# Side-chain swaps in a minibinder against a DUF1801 domain-containing protein

The target is a DUF1801 domain-containing protein from Alphaproteobacteria.

Target sequence: MAYEAKTKATEVEVDAFVAGSAKPEDGALLCALMHRVSGLEPKMWGPSIVGFGSRTYDLAGGKQGETLAMGFAPRKGALVLYLAHATGWEQRLARLGKHSTGKGCLYINKLADVDANVLEELLRAAWAARETAAV

Starting binder sequence: SKEERKLQRYKNLLARAIAMFKAGLDDFVEAVRKGSISEEEARRQFKSLANYLYNIGLFYEYIRIKERRLAQ

Computed backbone of the complex, before any changes:
């Protein structure tokens, strides 16, 4: 029996993963916010990334890969957000509140540190840009 | 059931988030009462509390959606 269950096993347990993570309350709040923005239920992408939706990208030989469209990982030191960089990314970050960035990711220590309306703006813009990878 | 356990887990997390909000609000009220906080810091903390409460409201609505679906 070929083992293909890694994706299926992770999909079944998003709520358990979040509840057992380093940031369970903020993780749950972020799940709700990303659900509001995307209209989709989350699934696990690998062992530690909570993802909403998917997008494709080109690979060699005419093949396409698939990855999450938007998501986060609740790490011990920060929530790591995986967002497309839409037009106005830098301007919104300037209004967001306490954060850092690196290797394309947005790092937030806790949701109380950031402006909820600006965060929602960032998420909605990233969601809209998910197929174009703009900015 | 499995879906009922998932829902209860989210309800427990909501309760914990509300408790964290209440603790932060209590701290803010005490700081204002003592006069130990500048106007600028008070605005920042109030905004932070309002932001957190907004997110709790979204999470409550998410749970209500799941409850409604489970009851069907």
């Amino acid at each position: 029996m070929a083992y293909e269950a890694k994706t299926k096993a992770t999909e079944v347990e998003v709520d358990a993963f979040v509840a057992g993570s380093a940031k369970p309350e903020d993780g749950a709040l972020l799940c709700a916010l990303m659900h509001r923005v995307s209209g989709l239920e989350p699934k696990m992408w690998g062992p530690s990334i909570v993802g909403f939706g998917s997008r494709t990208y080109d690979l060699a030989g005419g093949k396409q890969g698939e990855t999450l469209a938007m998501g986060f990982a609740p790490r011990k030191g920060a929530l790591v957000l995986y967002l497309a960089h839409a037009t106005g990314w830098e301007q919104r970050l300037a209004r967001l509140g306490k954060h850092s960035t690196g290797k394309g990711c947005l790092y937030i220590n806790k949701l109380a540190d950031v402006d909820a309306n600006v965060l929602e703006e960032l998420l909605r813009a990233a969601w809209a840009a998910r197929e174009t990878a703009a900015v | 059931s499995k879906e009922e356990r998932k829902l209860q887990r989210y309800k427990n997390l909501l309760a914990r988030a509300i408790a964290m909000f209440k603790a932060g609000l209590d701290d803010f009220v005490e700081a204002v009462r003592k006069g130990s906080i500048s106007e600028e810091e008070a605005r920042r903390q109030f905004k932070s509390l309002a932001n957190y409460l907004y997110n709790i409201g979204l999470f409550y609505e998410y749970i209500r959606i799941k409850e409604r679906r489970l009851a069907q």

All structures and outcomes described here are computed predictions, not measurements.

## The acidic patches at target Asp15 and Glu41

Round 1 changes the binder's lysine 6 to histidine, arginine 9 to histidine and tyrosine 62 to leucine. Lys6 touches target Asp15, Arg9 forms a salt bridge with it, and Tyr62 lies against target Ala32 and His35 while hydrogen bonding to Glu41. Together the swaps are expected to reduce affinity greatly, so the starting design remains the running best. The variant cannot be placed reliably on the target, perhaps because polar links weaken at both ends of the interface.

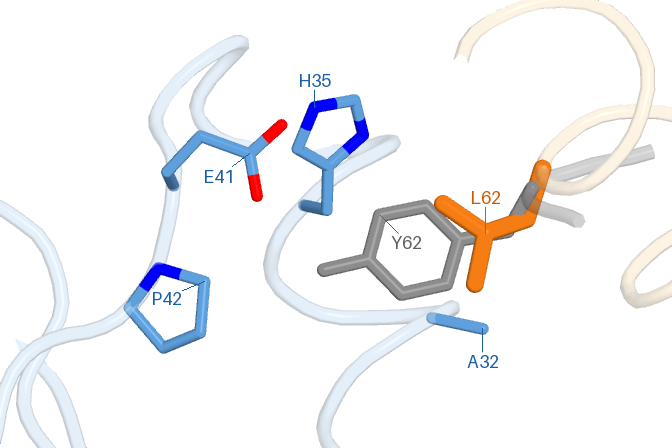
Tyrosine 62 to leucine, with the old side chain in gray, the new one in orange and target Ala32, His35, Glu41 and Pro42 in blue. Here and below, any dashes link polar atoms that lie close in one sampled model; the text goes by what most predictions agree on, which may be fewer bonds.

Round 2 swaps arginine 9 to serine, tyrosine 10 to serine and tyrosine 52 to isoleucine. Arg9 contacts target Asp15, Ala16 and Ala19, Tyr10 also touches Asp15, and Tyr52 rests on target Leu29 and Ala112. A large reduction in affinity is expected, and the swaps are dropped. Again no dependable binding mode emerges. Both rounds remove Arg9, which suggests that its salt bridge matters, although neither isolates it.

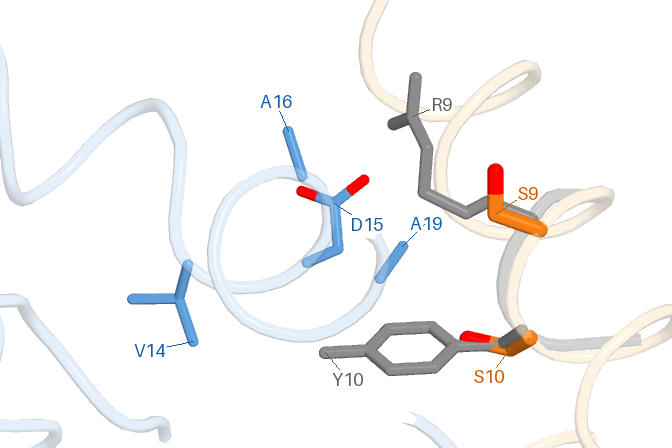
Arginine 9 to serine and tyrosine 10 to serine, overlaid on the earlier pose beside target Val14, Asp15, Ala16 and Ala19.

Round 3 changes methionine 20 to asparagine and tyrosine 62 to glutamine. Met20 leans on target Glu25, and Tyr62 spans target Ala32, His35 and Glu41. This pair is expected to enhance affinity, and the variant becomes the running best. Asn20 has no stable partner, while Gln62 stays against Ala32 and His35 and hydrogen bonds to the latter. Nearby, binder Leu58 gains contact with target Ala32, binder Ile65 reaches His35, and binder Glu61 pairs with target Arg36. A closer fit of the binder's second helix may outweigh the packing that its Arg9 and Tyr10 lose.

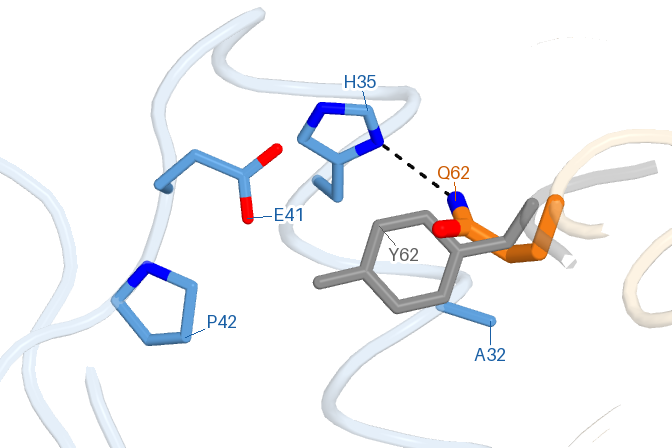
Tyrosine 62 to glutamine, with target Ala32, His35, Glu41 and Pro42.

## The central surface around target Leu29 and its rim

Round 4 swaps tyrosine 10 to phenylalanine and asparagine 55 to tryptophan. Tyr10 now only grazes target Ala28, Cys31 and Ala32, and Asn55 sits on target Leu29. Affinity is expected to fall, and neither swap is kept. Phe10 finds no lasting contact. Trp55 reaches target Leu29, Leu33, Leu111 and Ala116, but binder Phe59 leaves target Ala28, so the bulky indole may disturb its neighbors' fit.

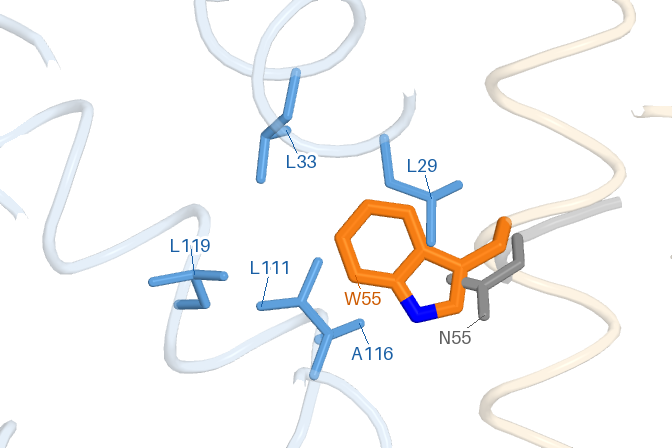
Asparagine 55 to tryptophan among target Leu29, Leu33, Leu111, Ala116 and Leu119.

Round 5 changes asparagine 51 to phenylalanine, leucine 58 to valine and glutamine 62 to glycine. Asn51 hydrogen bonds to the target backbone at Val114 and Ala116, Leu58 covers target Leu29, Ala32, Leu33 and Arg36, and Gln62 meets target Ala32 and His35. The combination is expected to reduce affinity sharply and is set aside. The binder shifts, with Phe51 against target Leu29, Leu111 and Ala112, Val58 short of Leu33, and Gly62 without a steady contact. Losing hydrogen bonds at two separate sites plausibly loosens the second helix.

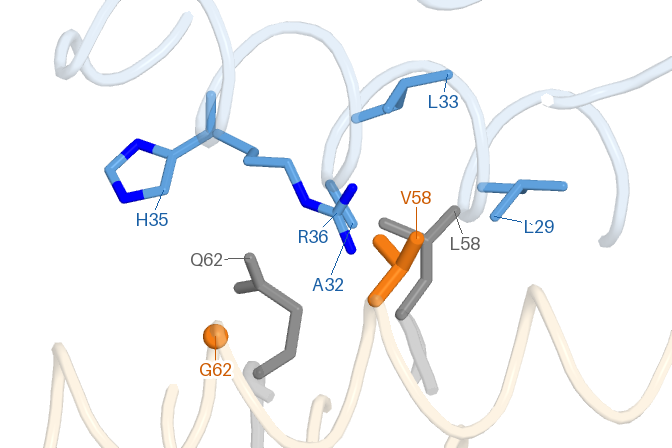
Leucine 58 to valine and glutamine 62 to glycine, facing target Leu29, Ala32, Leu33, His35 and Arg36.

Round 6 swaps tyrosine 54 to leucine, glutamate 61 to aspartate and isoleucine 65 to alanine. Tyr54 touches target Ala116 and Asn117 and hydrogen bonds to Glu120, Glu61 pairs with target Arg36, and Ile65 touches target His35. Expected affinity is much reduced, leaving the running best unchanged. Leu54 retains only Ala116, Asp61 scarcely reaches Arg36, and Ala65 loses His35. All three side chains appear too short for these partners, though their separate costs are unknown.

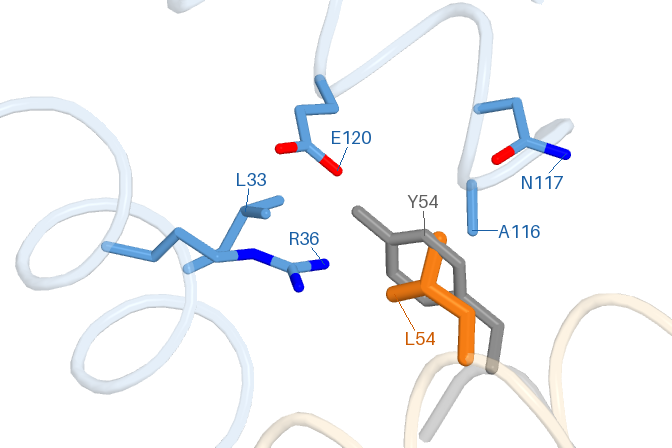
Tyrosine 54 to leucine near target Leu33, Arg36, Ala116, Asn117 and Glu120.

Round 7 changes asparagine 20 to lysine, asparagine 55 to histidine and glutamine 62 to tyrosine. Asn20 has no regular partner, Asn55 touches target Leu29, and Gln62 engages target Ala32 and His35. These swaps are expected to enhance affinity, and all are carried forward. Lys20 forms a salt bridge with target Glu25, His55 extends to target Leu111 and Ala116, and Tyr62 regains its hydrogen bond to target Glu41, which also pairs with binder Lys66 again. The gain may be shared, with histidine filling the central surface more comfortably than tryptophan.

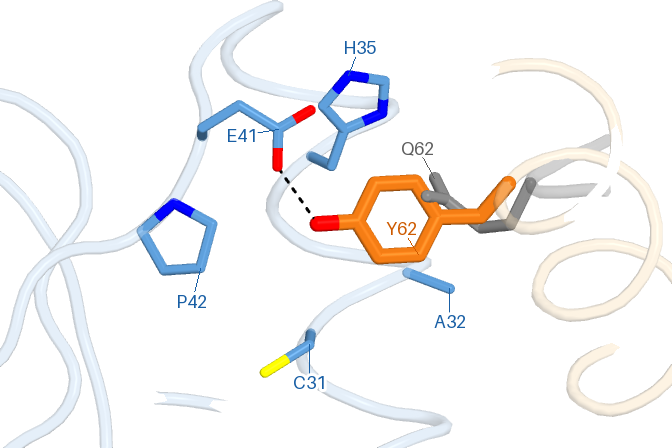
Glutamine 62 to tyrosine beside target Cys31, Ala32, His35, Glu41 and Pro42.

Round 8 swaps tyrosine 10 to lysine, histidine 55 to glycine and leucine 58 to alanine. Tyr10 touches target Asp15, His55 covers target Leu29, Leu111 and Ala116, and Leu58 meets target Leu33 and Arg36. Affinity is expected to stay about level, and the running best stands. Gly55 and Ala58 give up packing, while Lys10 takes over the Asp15 salt bridge from binder Arg9, which turns to target Glu13. Binder Asn51 adds a hydrogen bond to the backbone of target Ala112. These polar gains may offset the lost packing.

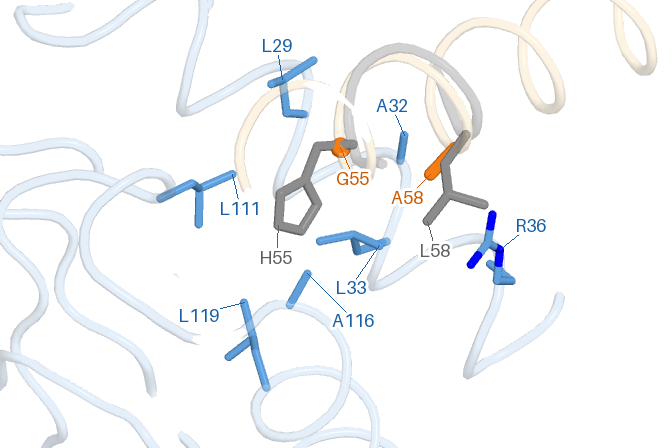
Leucine 58 to alanine and histidine 55 to glycine, with target Leu29, Leu33, Arg36, Leu111 and Ala116.

Round 9 changes arginine 16 to methionine and tyrosine 62 to phenylalanine. Arg16 forms a salt bridge with target Glu25, and the Tyr62 hydroxyl bonds to target Glu41. The pair is expected to reduce affinity and is not retained. Met16 lies against target Pro24 and Glu25, and Phe62 keeps target Ala32 and His35 but loses Glu41. Nonpolar contact seems a poor substitute for one or both bonds to these carboxylates.

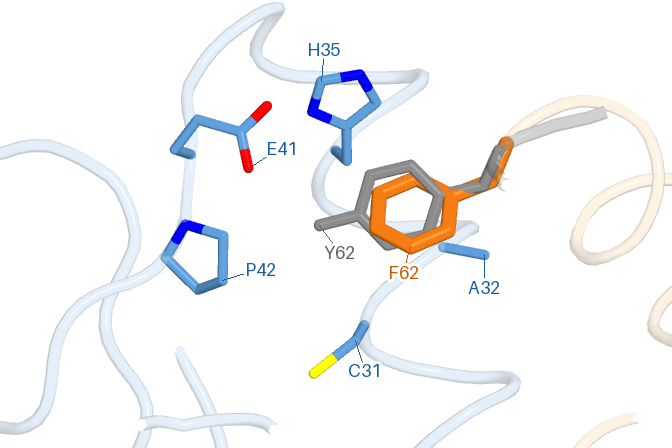
Tyrosine 62 to phenylalanine, with target Cys31, Ala32, His35, Glu41 and Pro42.

## The target's Val14 to Ala28 face and Val114 loop

Round 10 swaps tyrosine 10 to tryptophan, lysine 20 to isoleucine and asparagine 51 to tryptophan. Tyr10 touches target Asp15, Lys20 pairs with target Glu25, and Asn51 bonds to the backbone of target Val114 and Ala116. Enhanced affinity is expected, making this the running best. Trp10 spreads over target Val14, Asp15, Ala28 and Cys31, Ile20 touches Glu25 without a salt bridge, and Trp51 lies along target Asp113 to Ala116. Surface buried by one or both indoles probably outweighs the lost polar bonds.

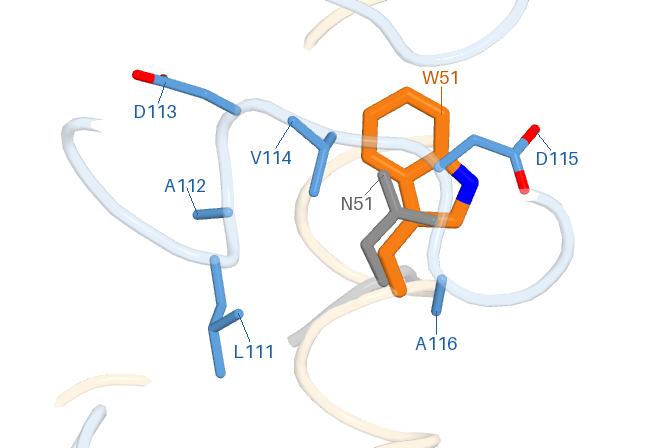
Asparagine 51 to tryptophan along target Leu111 to Ala116.

Round 11 changes tryptophan 10 to glutamine, tryptophan 51 to asparagine and isoleucine 65 to glutamate. The tryptophans make the contacts just described, and Ile65 only brushes target His35. The set is expected to reduce affinity and is discarded. Gln10 hardly meets target Asp15, Asn51 recovers its backbone hydrogen bonds, and Glu65 bonds to His35. Only position 10 gets almost nothing in exchange, making it the likeliest source of the loss.

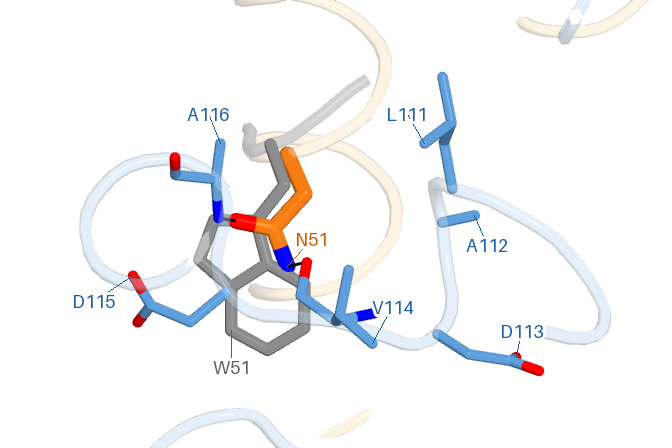
Tryptophan 51 to asparagine beside target Leu111 to Ala116.

Round 12 swaps arginine 9 to glutamate and leucine 13 to arginine. Arg9 pairs with target Asp15, and Leu13 nestles among target Ala19, Pro24 and Ala28. A steep drop in affinity is expected, so the running best holds. No reliable pose is obtained, but chemistry suggests two causes: Glu9 would repel Asp15, and Arg13 would push a long, charged side chain into a small nonpolar site.

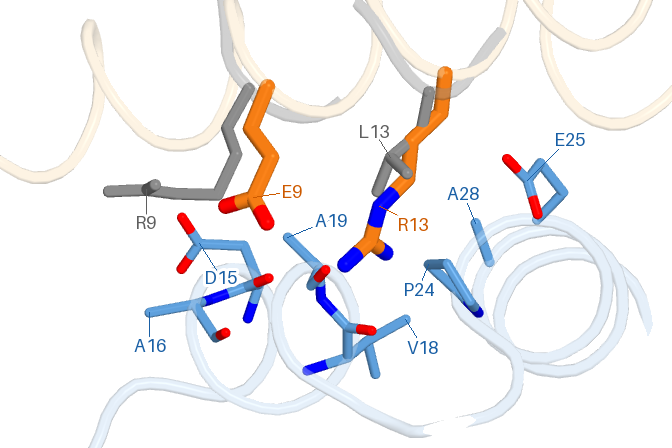
Leucine 13 to arginine and arginine 9 to glutamate, superposed on the earlier pose near target Asp15, Ala19, Pro24 and Ala28.

Round 13 changes lysine 6 to asparagine, leucine 13 to isoleucine and tyrosine 54 to arginine. Lys6 pairs with target Glu13 and touches Asp15, Leu13 contacts target Ala19, Pro24 and Ala28, and Tyr54 meets target Ala116 and Glu120. These swaps are expected to reduce affinity greatly, and none is kept. Asn6 trades the salt bridge for a hydrogen bond to the backbone of target Val12, and Ile13 exchanges Ala28 for target Glu25. Arg54 forms a salt bridge with Glu120 but sits near target Arg36, where repulsion may cancel the benefit. Any of the three could contribute.

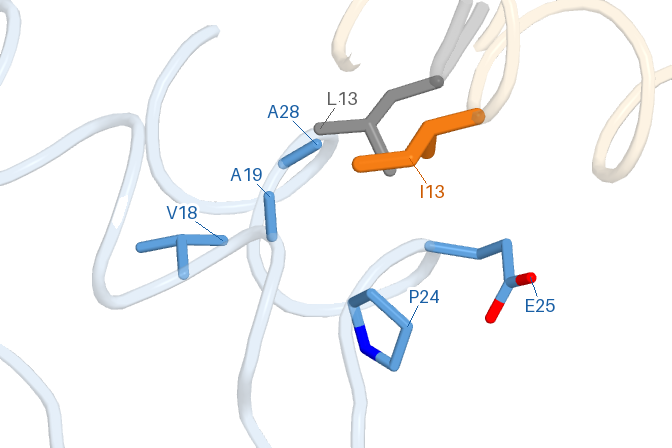
Leucine 13 to isoleucine among target Val18, Ala19, Pro24, Glu25 and Ala28.

Round 14 swaps tryptophan 51 to asparagine and isoleucine 65 to glutamate. Trp51 covers target Asp113 to Ala116, and Ile65 skims target His35. Little change in affinity is expected, and the running best is retained. Asn51 again bonds to the target backbone, apparently a fair exchange for the indole's packing. Glu65 bonds to His35 but approaches the like charge of target Glu41. Round 11 differs from this variant only at position 10, which supports a preference there for tryptophan over glutamine.

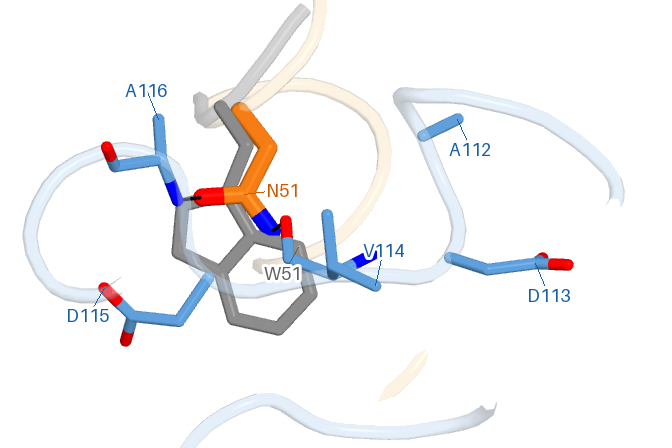
Tryptophan 51 to asparagine, with target Ala112 to Ala116.

Round 15 changes leucine 13 to phenylalanine and isoleucine 20 to tyrosine. Leu13 sits among target Ala19, Pro24 and Ala28, and Ile20 rests on target Glu25. Affinity is expected to fall substantially, and the pair is rejected. The binder has no well-defined placement, so contacts cannot explain the result. Because position 20 accepts several different side chains, crowding by Phe13 seems the likelier cause.

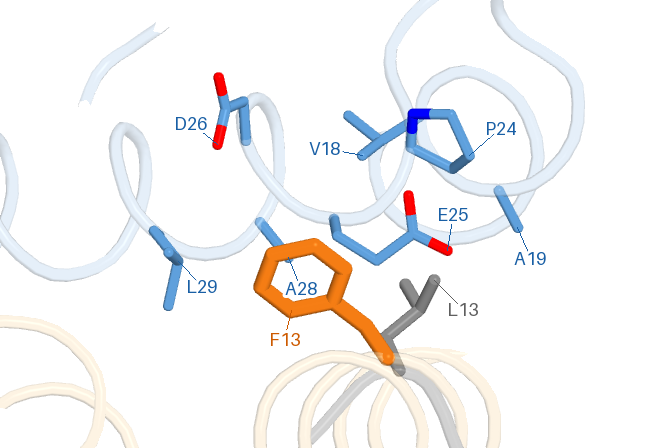
Leucine 13 to phenylalanine, overlaid on the earlier pose near target Val18, Ala19, Pro24, Glu25 and Ala28.

Round 16 swaps arginine 9 to glutamate, leucine 13 to arginine and arginine 69 to lysine. Arg9 and Arg69 form salt bridges with target Asp15 and Glu41, respectively, and Leu13 occupies its nonpolar site. The variant is expected to have greatly reduced affinity and is not adopted. Its position on the target is uncertain. The first two swaps suffice for such a result in round 12, so the effect of Lys69 cannot be judged.

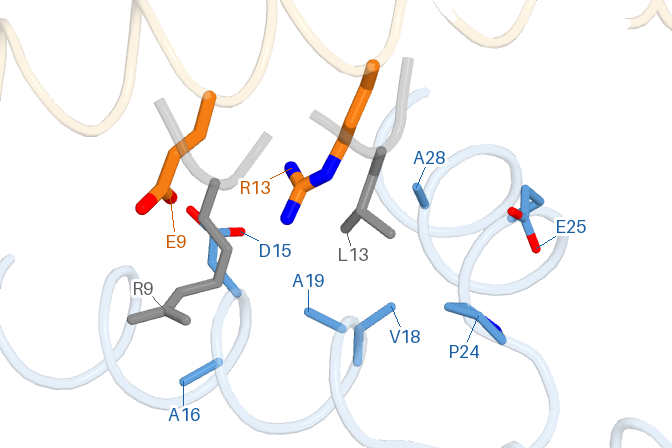
Leucine 13 to arginine and arginine 9 to glutamate, with target Asp15, Ala19, Pro24 and Ala28.

## The whole interface

The best design overall comes from round 10 and is expected to have much higher affinity than the start. It differs by Trp10, Ile20, Trp51 and His55.

Final binder sequence: SKEERKLQRWKNLLARAIAIFKAGLDDFVEAVRKGSISEEEARRQFKSLAWYLYHIGLFYEYIRIKERRLAQ

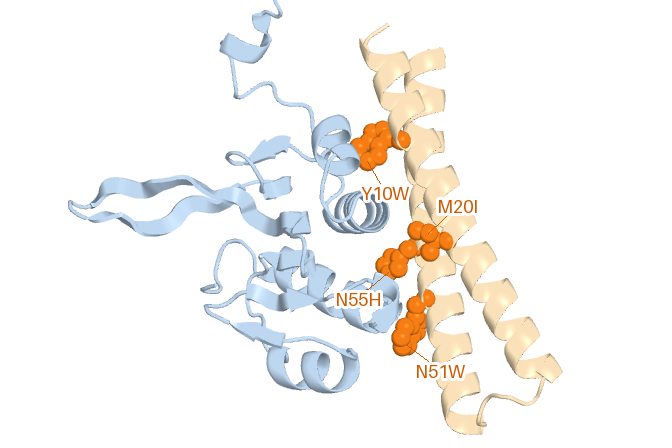
The final complex, with the target in pale blue, the binder in pale orange and side chains that differ from the start as orange spheres.

On the binder's first helix, the predictions favor tryptophan at 10, leucine at 13, and positive side chains at 6, 9 and 16 facing target Glu13, Asp15 and Glu25. Position 20 is comparatively permissive.

On the second helix, they favor tyrosine at 54 and a residue at 62 that both packs and hydrogen bonds, such as tyrosine or glutamine. Position 51 can use tryptophan packing or asparagine hydrogen bonds. Histidine suits 55 and leucine suits 58, although small residues there are tolerated alongside Lys10. The best design also retains Tyr52 and Phe59 against target Leu29, and Lys66 and Arg69 beside target Glu41.

The predictions disfavor removing or reversing the charge at 9, charged, aromatic or beta-branched residues at 13, arginine at 54, tryptophan at 55, a wholly nonpolar residue at 62, and shortening 54, 61 and 65 together. Because the swaps come in groups, most of these single-position preferences remain inferences.